Q: What are the two sequences?

A: The target is a Toprim domain-containing protein from a Thermoproteota archaeon, possibly just one domain of it: MTQIKDHPRHRNRISFLTKEKLEEIMDWAKALSELAAEESCTIIVEGQRDMSSLRSLGVKGNYEFVREIIQSLKEGLQDEFNGHTYVILTDFDREGKLLHLNLKTMLSSLGAKIIEWPRTRYLKLGLPPKIEEAYNFVSKRRNK

The starting binder is a nanobody: EVQLVESGGGLVQAGGSLRLSCVASGITIGNNKMAWYRQPPGNERDWVATIKGDRTFYADSVKGRFTVSRDNAKNTLYLQMNSLEPEDTATYYCWDQDNDIWGQGTLVTVSS

Q: Where does the nanobody sit?

A: It covers the target's helical residues Gln48, Arg49, Met51 and Arg55, a strand around Tyr63 to Phe65, and a polar, largely helical stretch from Arg67 to Glu80. Both its CDR loops and its framework take part, and numbering is sequential along each chain, not an antibody scheme. All structures and binding effects here are computed, and none is measured. Each mutant is compared with the parent, the best design up to that point.

Q: In the binder's CDR2, Arg55 hydrogen-bonds to target Ser72, lies against Leu77 and forms a salt bridge with Glu80. What does Arg55Lys do?

A: Predicted binding is unchanged, so the parent stays. Lysine keeps only the Glu80 salt bridge, which suggests that the other contacts add little.

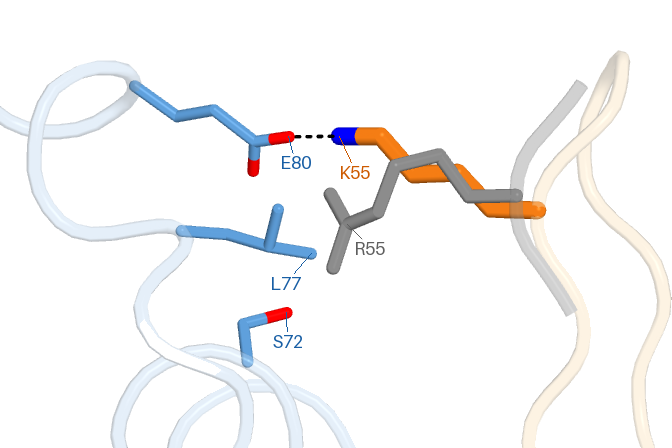
Arg55Lys near target Ser72, Leu77 and Glu80, with the old side chain gray, the new one orange and target residues blue. Throughout, dashed lines are the polar contacts of just the one model drawn; the description keeps to bonds found in a majority of the models.

Q: Phe57, also in CDR2, rests on target Glu68 and Gln71. What about Phe57Leu?

A: The predicted effect is positive, and this becomes the parent. Leucine touches the same residues. Binder Trp47 now reaches them too, and Thr50 hydrogen-bonds to Glu68, although Lys52 loses its salt bridge to target Glu64. A smaller hydrophobic side chain may let its neighbours settle closer to the helix.

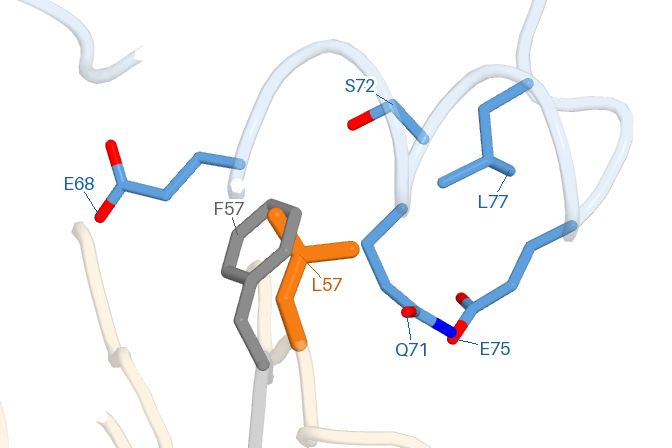
Phe57Leu beside target Glu68, Gln71, Ser72, Glu75 and Leu77.

Q: Next door, Tyr58 hydrogen-bonds to target Gln71 through its backbone. How does Tyr58Ser fare?

A: It ranks higher and is carried forward. The backbone bond survives, and binder Asp46 gains a salt bridge with target Arg67. Neither side chain touches the target, so the local contacts do not explain the gain.

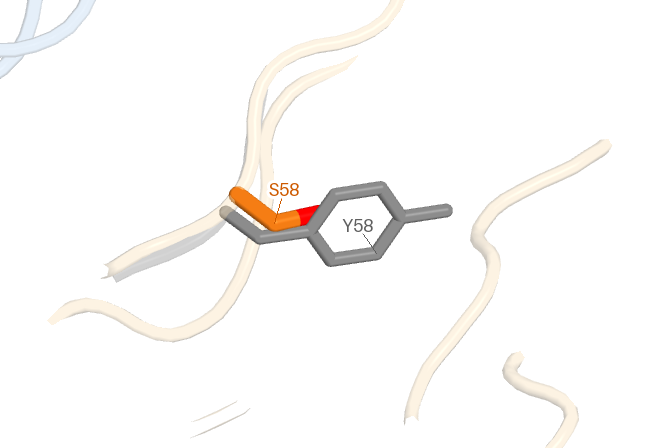
Tyr58Ser, with no target residue near enough to be drawn.

Q: Lys33 in CDR1 bonds to the backbone of target Tyr63 and pairs with Glu68. And Lys33Arg?

A: That swap is expected to reduce affinity and is dropped. Arginine pairs with Glu64 and Glu68, and binder Lys52 regains Glu64, but the Tyr63 bond disappears. The bulkier guanidinium group may fit less well, despite the added salt bridges.

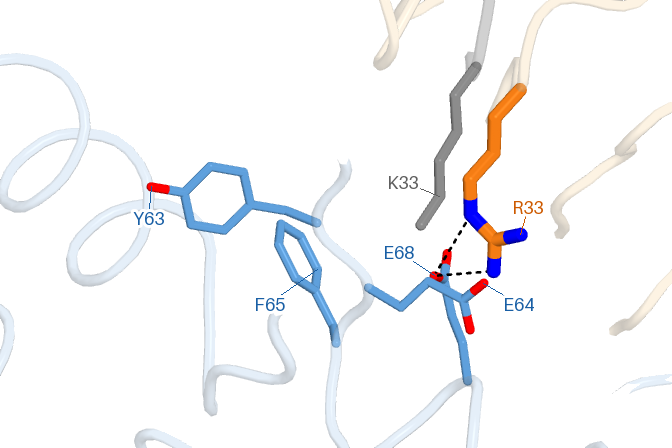
Lys33Arg with target Tyr63, Glu64, Phe65 and Glu68.

Q: The parent's Arg55 pairs with target Glu80. What happens with Arg55Phe?

A: It is predicted to be harmless, with no gain, so arginine stays. The ring lies against target Leu77 and Glu80, while binder Ser58 loses its bond to Gln71. Positive charge seems dispensable here, perhaps because packing compensates.

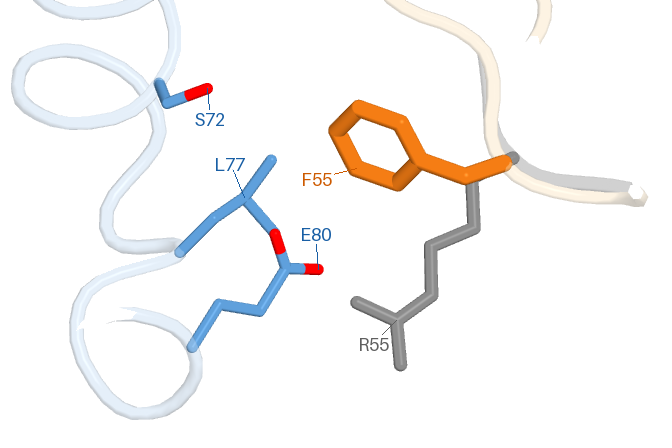
Arg55Phe near target Ser72, Leu77 and Glu80.

Q: Leu57 sits against target Glu68 and Gln71. What does Leu57Tyr bring?

A: Predicted binding is sharply reduced, and leucine stays. Tyrosine only grazes Glu68, Gln71, Ser72 and Glu80. Binder Asp46, Trp47 and Asp60 all lose contacts with that helix. As with phenylalanine, the ring is probably too large for a close fit.

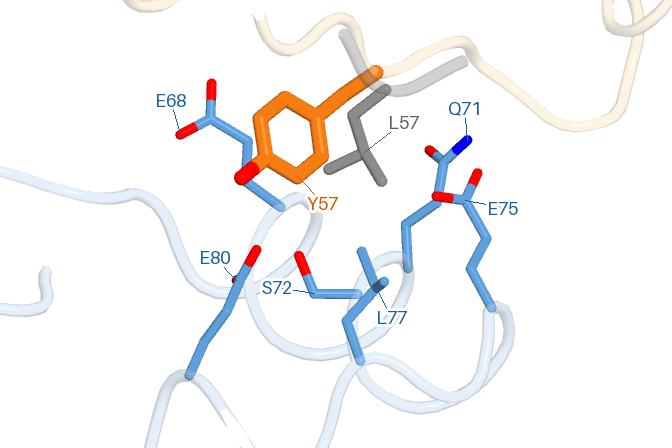
Leu57Tyr among target Glu68, Gln71, Ser72, Glu75, Leu77 and Glu80.

Q: Trp95 in CDR3 covers target Gln48, Met51 and Phe65. How about Trp95Tyr?

A: The two rank about level, so tryptophan remains. Tyrosine touches only Gln48, and binder Ser58 lets go of Gln71. The contacts leave it unclear why the lost hydrophobic packing costs so little.

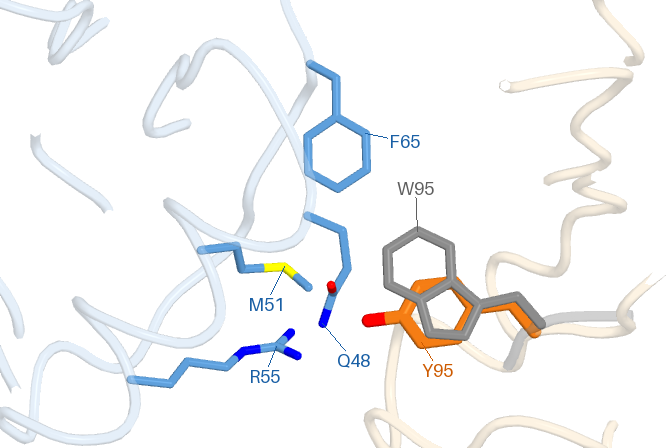
Trp95Tyr with target Gln48, Met51, Arg55 and Phe65.

Q: Also in CDR3, Gln97 touches target Met51 and Phe65 and bonds to Arg55 and the Tyr63 backbone, while Asp100 bonds to target Gln48 and Ser52. What do Gln97Thr and Asp100Gln do together?

A: Predicted binding is greatly improved, making this the parent. The nanobody shifts, and Thr97 rests on target Glu64. Gln100 bonds to target Arg55 through both backbone and side chain, lies against Asn62 and Tyr63, and takes over the Tyr63 backbone bond. Binder Lys33 trades Tyr63 for Glu64, and Tyr37 reaches target Phe65. Glutamine's amide both donates and accepts hydrogen bonds, which may suit this spot, but this mutant alone cannot divide the credit.

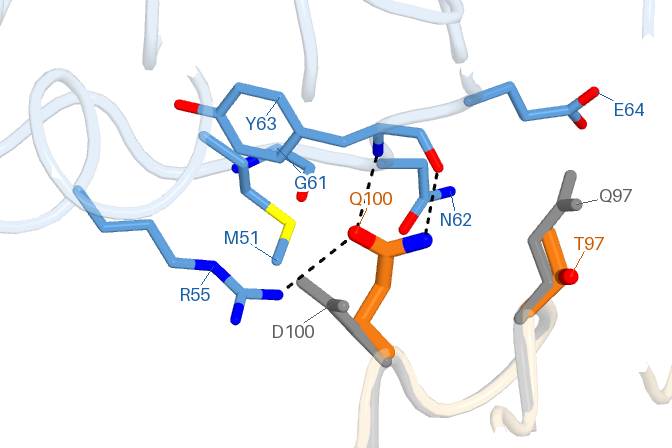
Gln97Thr and Asp100Gln with target Met51, Arg55 and Gly61 to Glu64, the old binder overlaid on the new pose.

Q: Gln100 now links target Arg55 to Asn62 and Tyr63. What if Gln100Asp reverses that swap alone?

A: The predicted effect is strongly negative, so glutamine stays. Aspartate touches target Met51 and bonds to Ser52, leaving the strand, and binder Tyr37 loses Phe65. Thr97 is therefore not enough by itself. Aspartate is shorter and has no side-chain donor, so it probably cannot make the link.

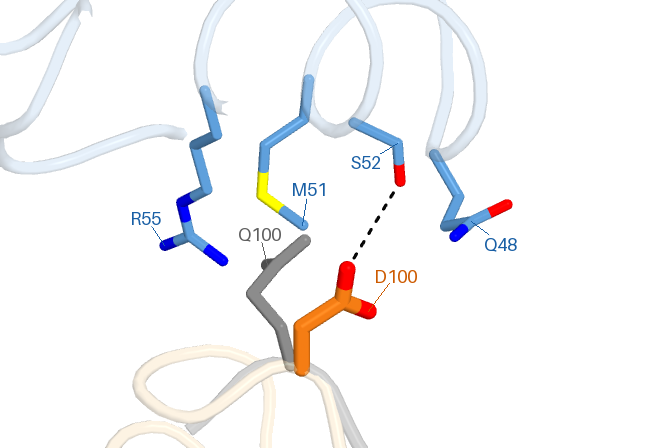
Gln100Asp with target Gln48, Met51, Ser52 and Arg55, the old binder overlaid on the new pose.

Q: Lys52 in CDR2 now pairs with target Glu80, and Gln100 holds Arg55 and the strand. What of Lys52Arg with Gln100Glu?

A: This mutant ranks far lower and is set aside. The binder moves, and Arg52 pairs with target Glu64. Glu100 forms a salt bridge with target Arg55 and contacts Met51 and Ser52, but misses Tyr63. Glutamate has glutamine's length without its donor, a plausible cause, although Lys52Arg may contribute.

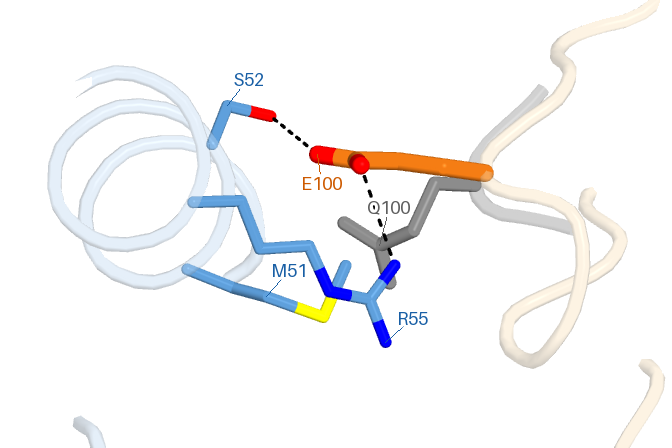
Gln100Glu with target Met51, Ser52 and Arg55, the old binder overlaid on the new pose.

Q: In this parent, Leu57 lies on target Gln71, Ser72 and Glu75. What does Leu57Asp do?

A: It is predicted to be very harmful and is not kept. Aspartate finds no lasting contact, the binder shifts, and its Trp47, Arg55 and Asp60 lose target contacts. A short, negative side chain likely gives up leucine's packing and is repelled by the nearby glutamates.

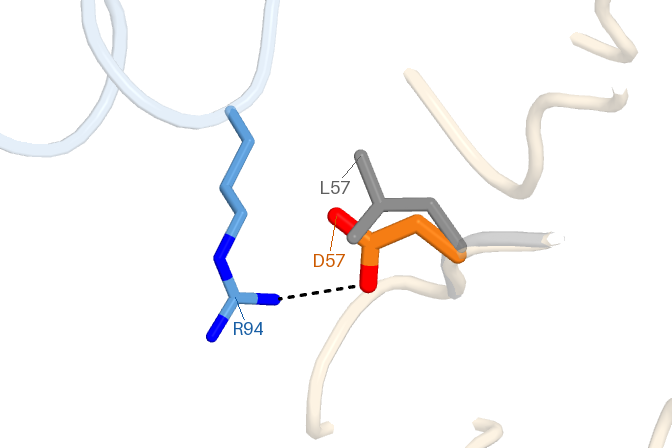
Leu57Asp with target Arg94, the old binder overlaid on the new pose.

Q: What about Gln100Asn, at the residue bonded to target Arg55 and the Tyr63 backbone?

A: It is expected to reduce affinity greatly, so the parent stands. Asparagine merely brushes target Met51, Ser52 and Arg55, and binder Lys33 returns from Glu64 to Tyr63. The amide is the same but one carbon nearer the backbone, so reach appears to matter as well as chemistry.

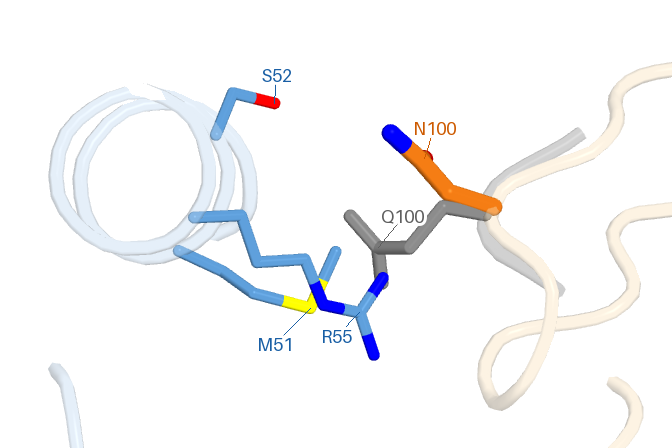
Gln100Asn with target Met51, Ser52 and Arg55, the old binder overlaid on the new pose.

Q: Thr50 in CDR2 touches and bonds to target Glu68, while Leu57 covers Gln71, Ser72 and Glu75. How do Thr50Arg and Leu57Asn fare together?

A: Predicted binding is much reduced, and neither is kept. Arg50 pairs with target Glu68 and Glu80, both new residues bond to Ser72, and Asn57 touches Glu75 and Leu77. These plausible contacts do not explain the drop. Burying polar groups may cost more than their bonds repay, but neither swap can be singled out.

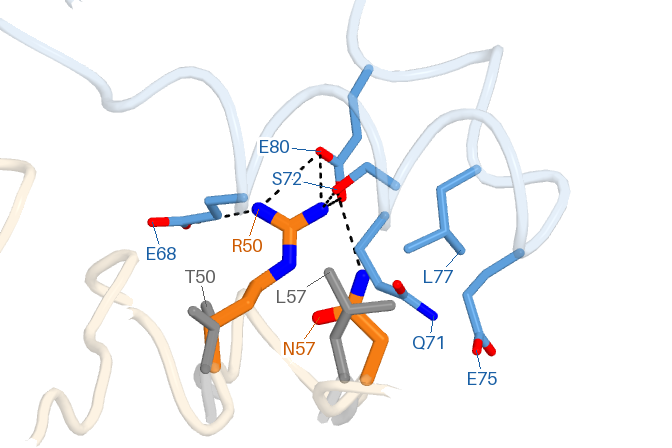
Thr50Arg and Leu57Asn among target Glu68, Gln71, Ser72, Glu75, Leu77 and Glu80.

Q: With Leu57 against the target's Gln71 helix and Gln100 against its strand, what comes of Leu57Ser plus Gln100Tyr?

A: The pair ranks far lower and is discarded. The prediction settles on no reliable arrangement, so no new contacts can be described. Losing leucine's packing, glutamine's bonds or both could be responsible.

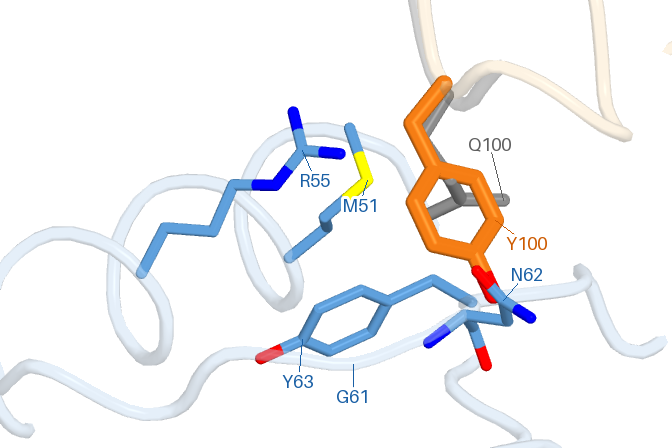
Gln100Tyr with target Met51, Arg55, Gly61, Asn62 and Tyr63, the mutant overlaid on the parent's pose.

Q: Thr50 sits on target Glu68 and hydrogen-bonds to it. What does Thr50Trp do?

A: The predicted effect is negative, so threonine stays. Tryptophan lies against Glu68 and Leu77 without that bond, though binder Tyr37 gains one to Glu68. A small hydroxyl-bearing residue seems to suit this space better than a bulky one.

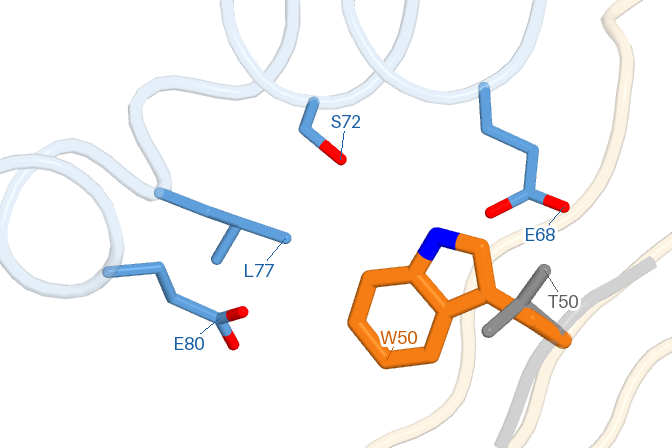
Thr50Trp with target Glu68, Ser72, Leu77 and Glu80.

Q: Leu57 touches target Gln71, Ser72 and Glu75, whereas Asp98 in CDR3 has no stable contact. What about Leu57Ile with Asp98Glu?

A: Predicted binding is essentially unchanged, and the parent is retained. Isoleucine keeps leucine's contacts and adds target Leu77, Glu98 grazes Asn62, and binder Asp60 loses Gln71. Both swaps are conservative and are probably tolerated, although opposing effects could cancel.

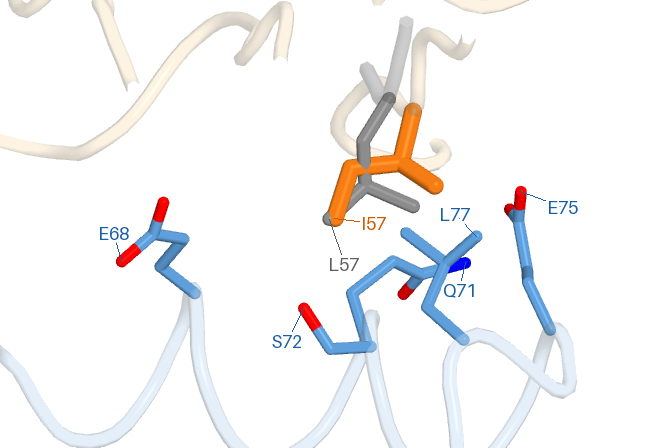
Leu57Ile with target Glu68, Gln71, Ser72, Glu75 and Leu77.

Q: Which design comes out best?

A: The one carrying Phe57Leu, Tyr58Ser, Gln97Thr and Asp100Gln. It ranks far above the start, and its interface is predicted with confidence.

Its sequence is: EVQLVESGGGLVQAGGSLRLSCVASGITIGNNKMAWYRQPPGNERDWVATIKGDRTLSADSVKGRFTVSRDNAKNTLYLQMNSLEPEDTATYYCWDTDNQIWGQGTLVTVSS

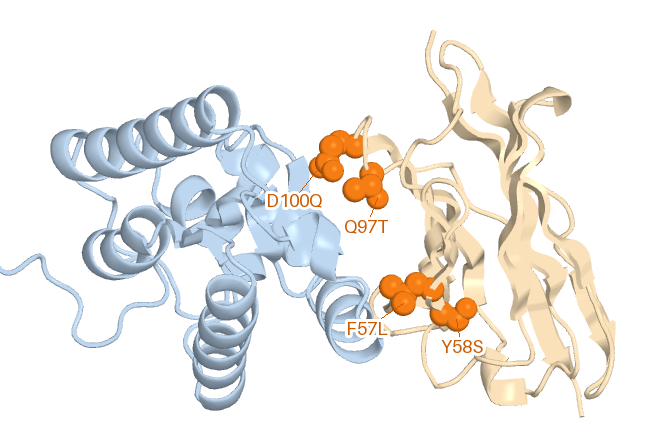
The final complex, with the target pale blue, the binder pale orange and the changed side chains as orange spheres.

Q: What does this target want from a binder?

A: The predictions favor glutamine at binder position 100, alongside Thr97: a neutral amide long enough to join target Arg55 to the Tyr63 backbone. At 57 they favor a medium-sized aliphatic residue against target Gln71, Ser72 and Glu75. They also prefer lysine at 33, facing the target's glutamates, threonine at 50 and serine at 58.

Around these, binder Tyr37, Trp95 and Trp102 cover the target's Met51 and Phe65 patch, and Trp47 lies along the Arg67 helix. Binder position 55 accepts lysine or phenylalanine and 95 accepts tyrosine, at least in the earlier parents.

The predictions argue against shorter or acidic residues at 100, rings or aspartate at 57, and bulk at 50. Extra salt bridges are no guarantee of better predicted binding, and side chains of the appropriate size and reach appear to count for more.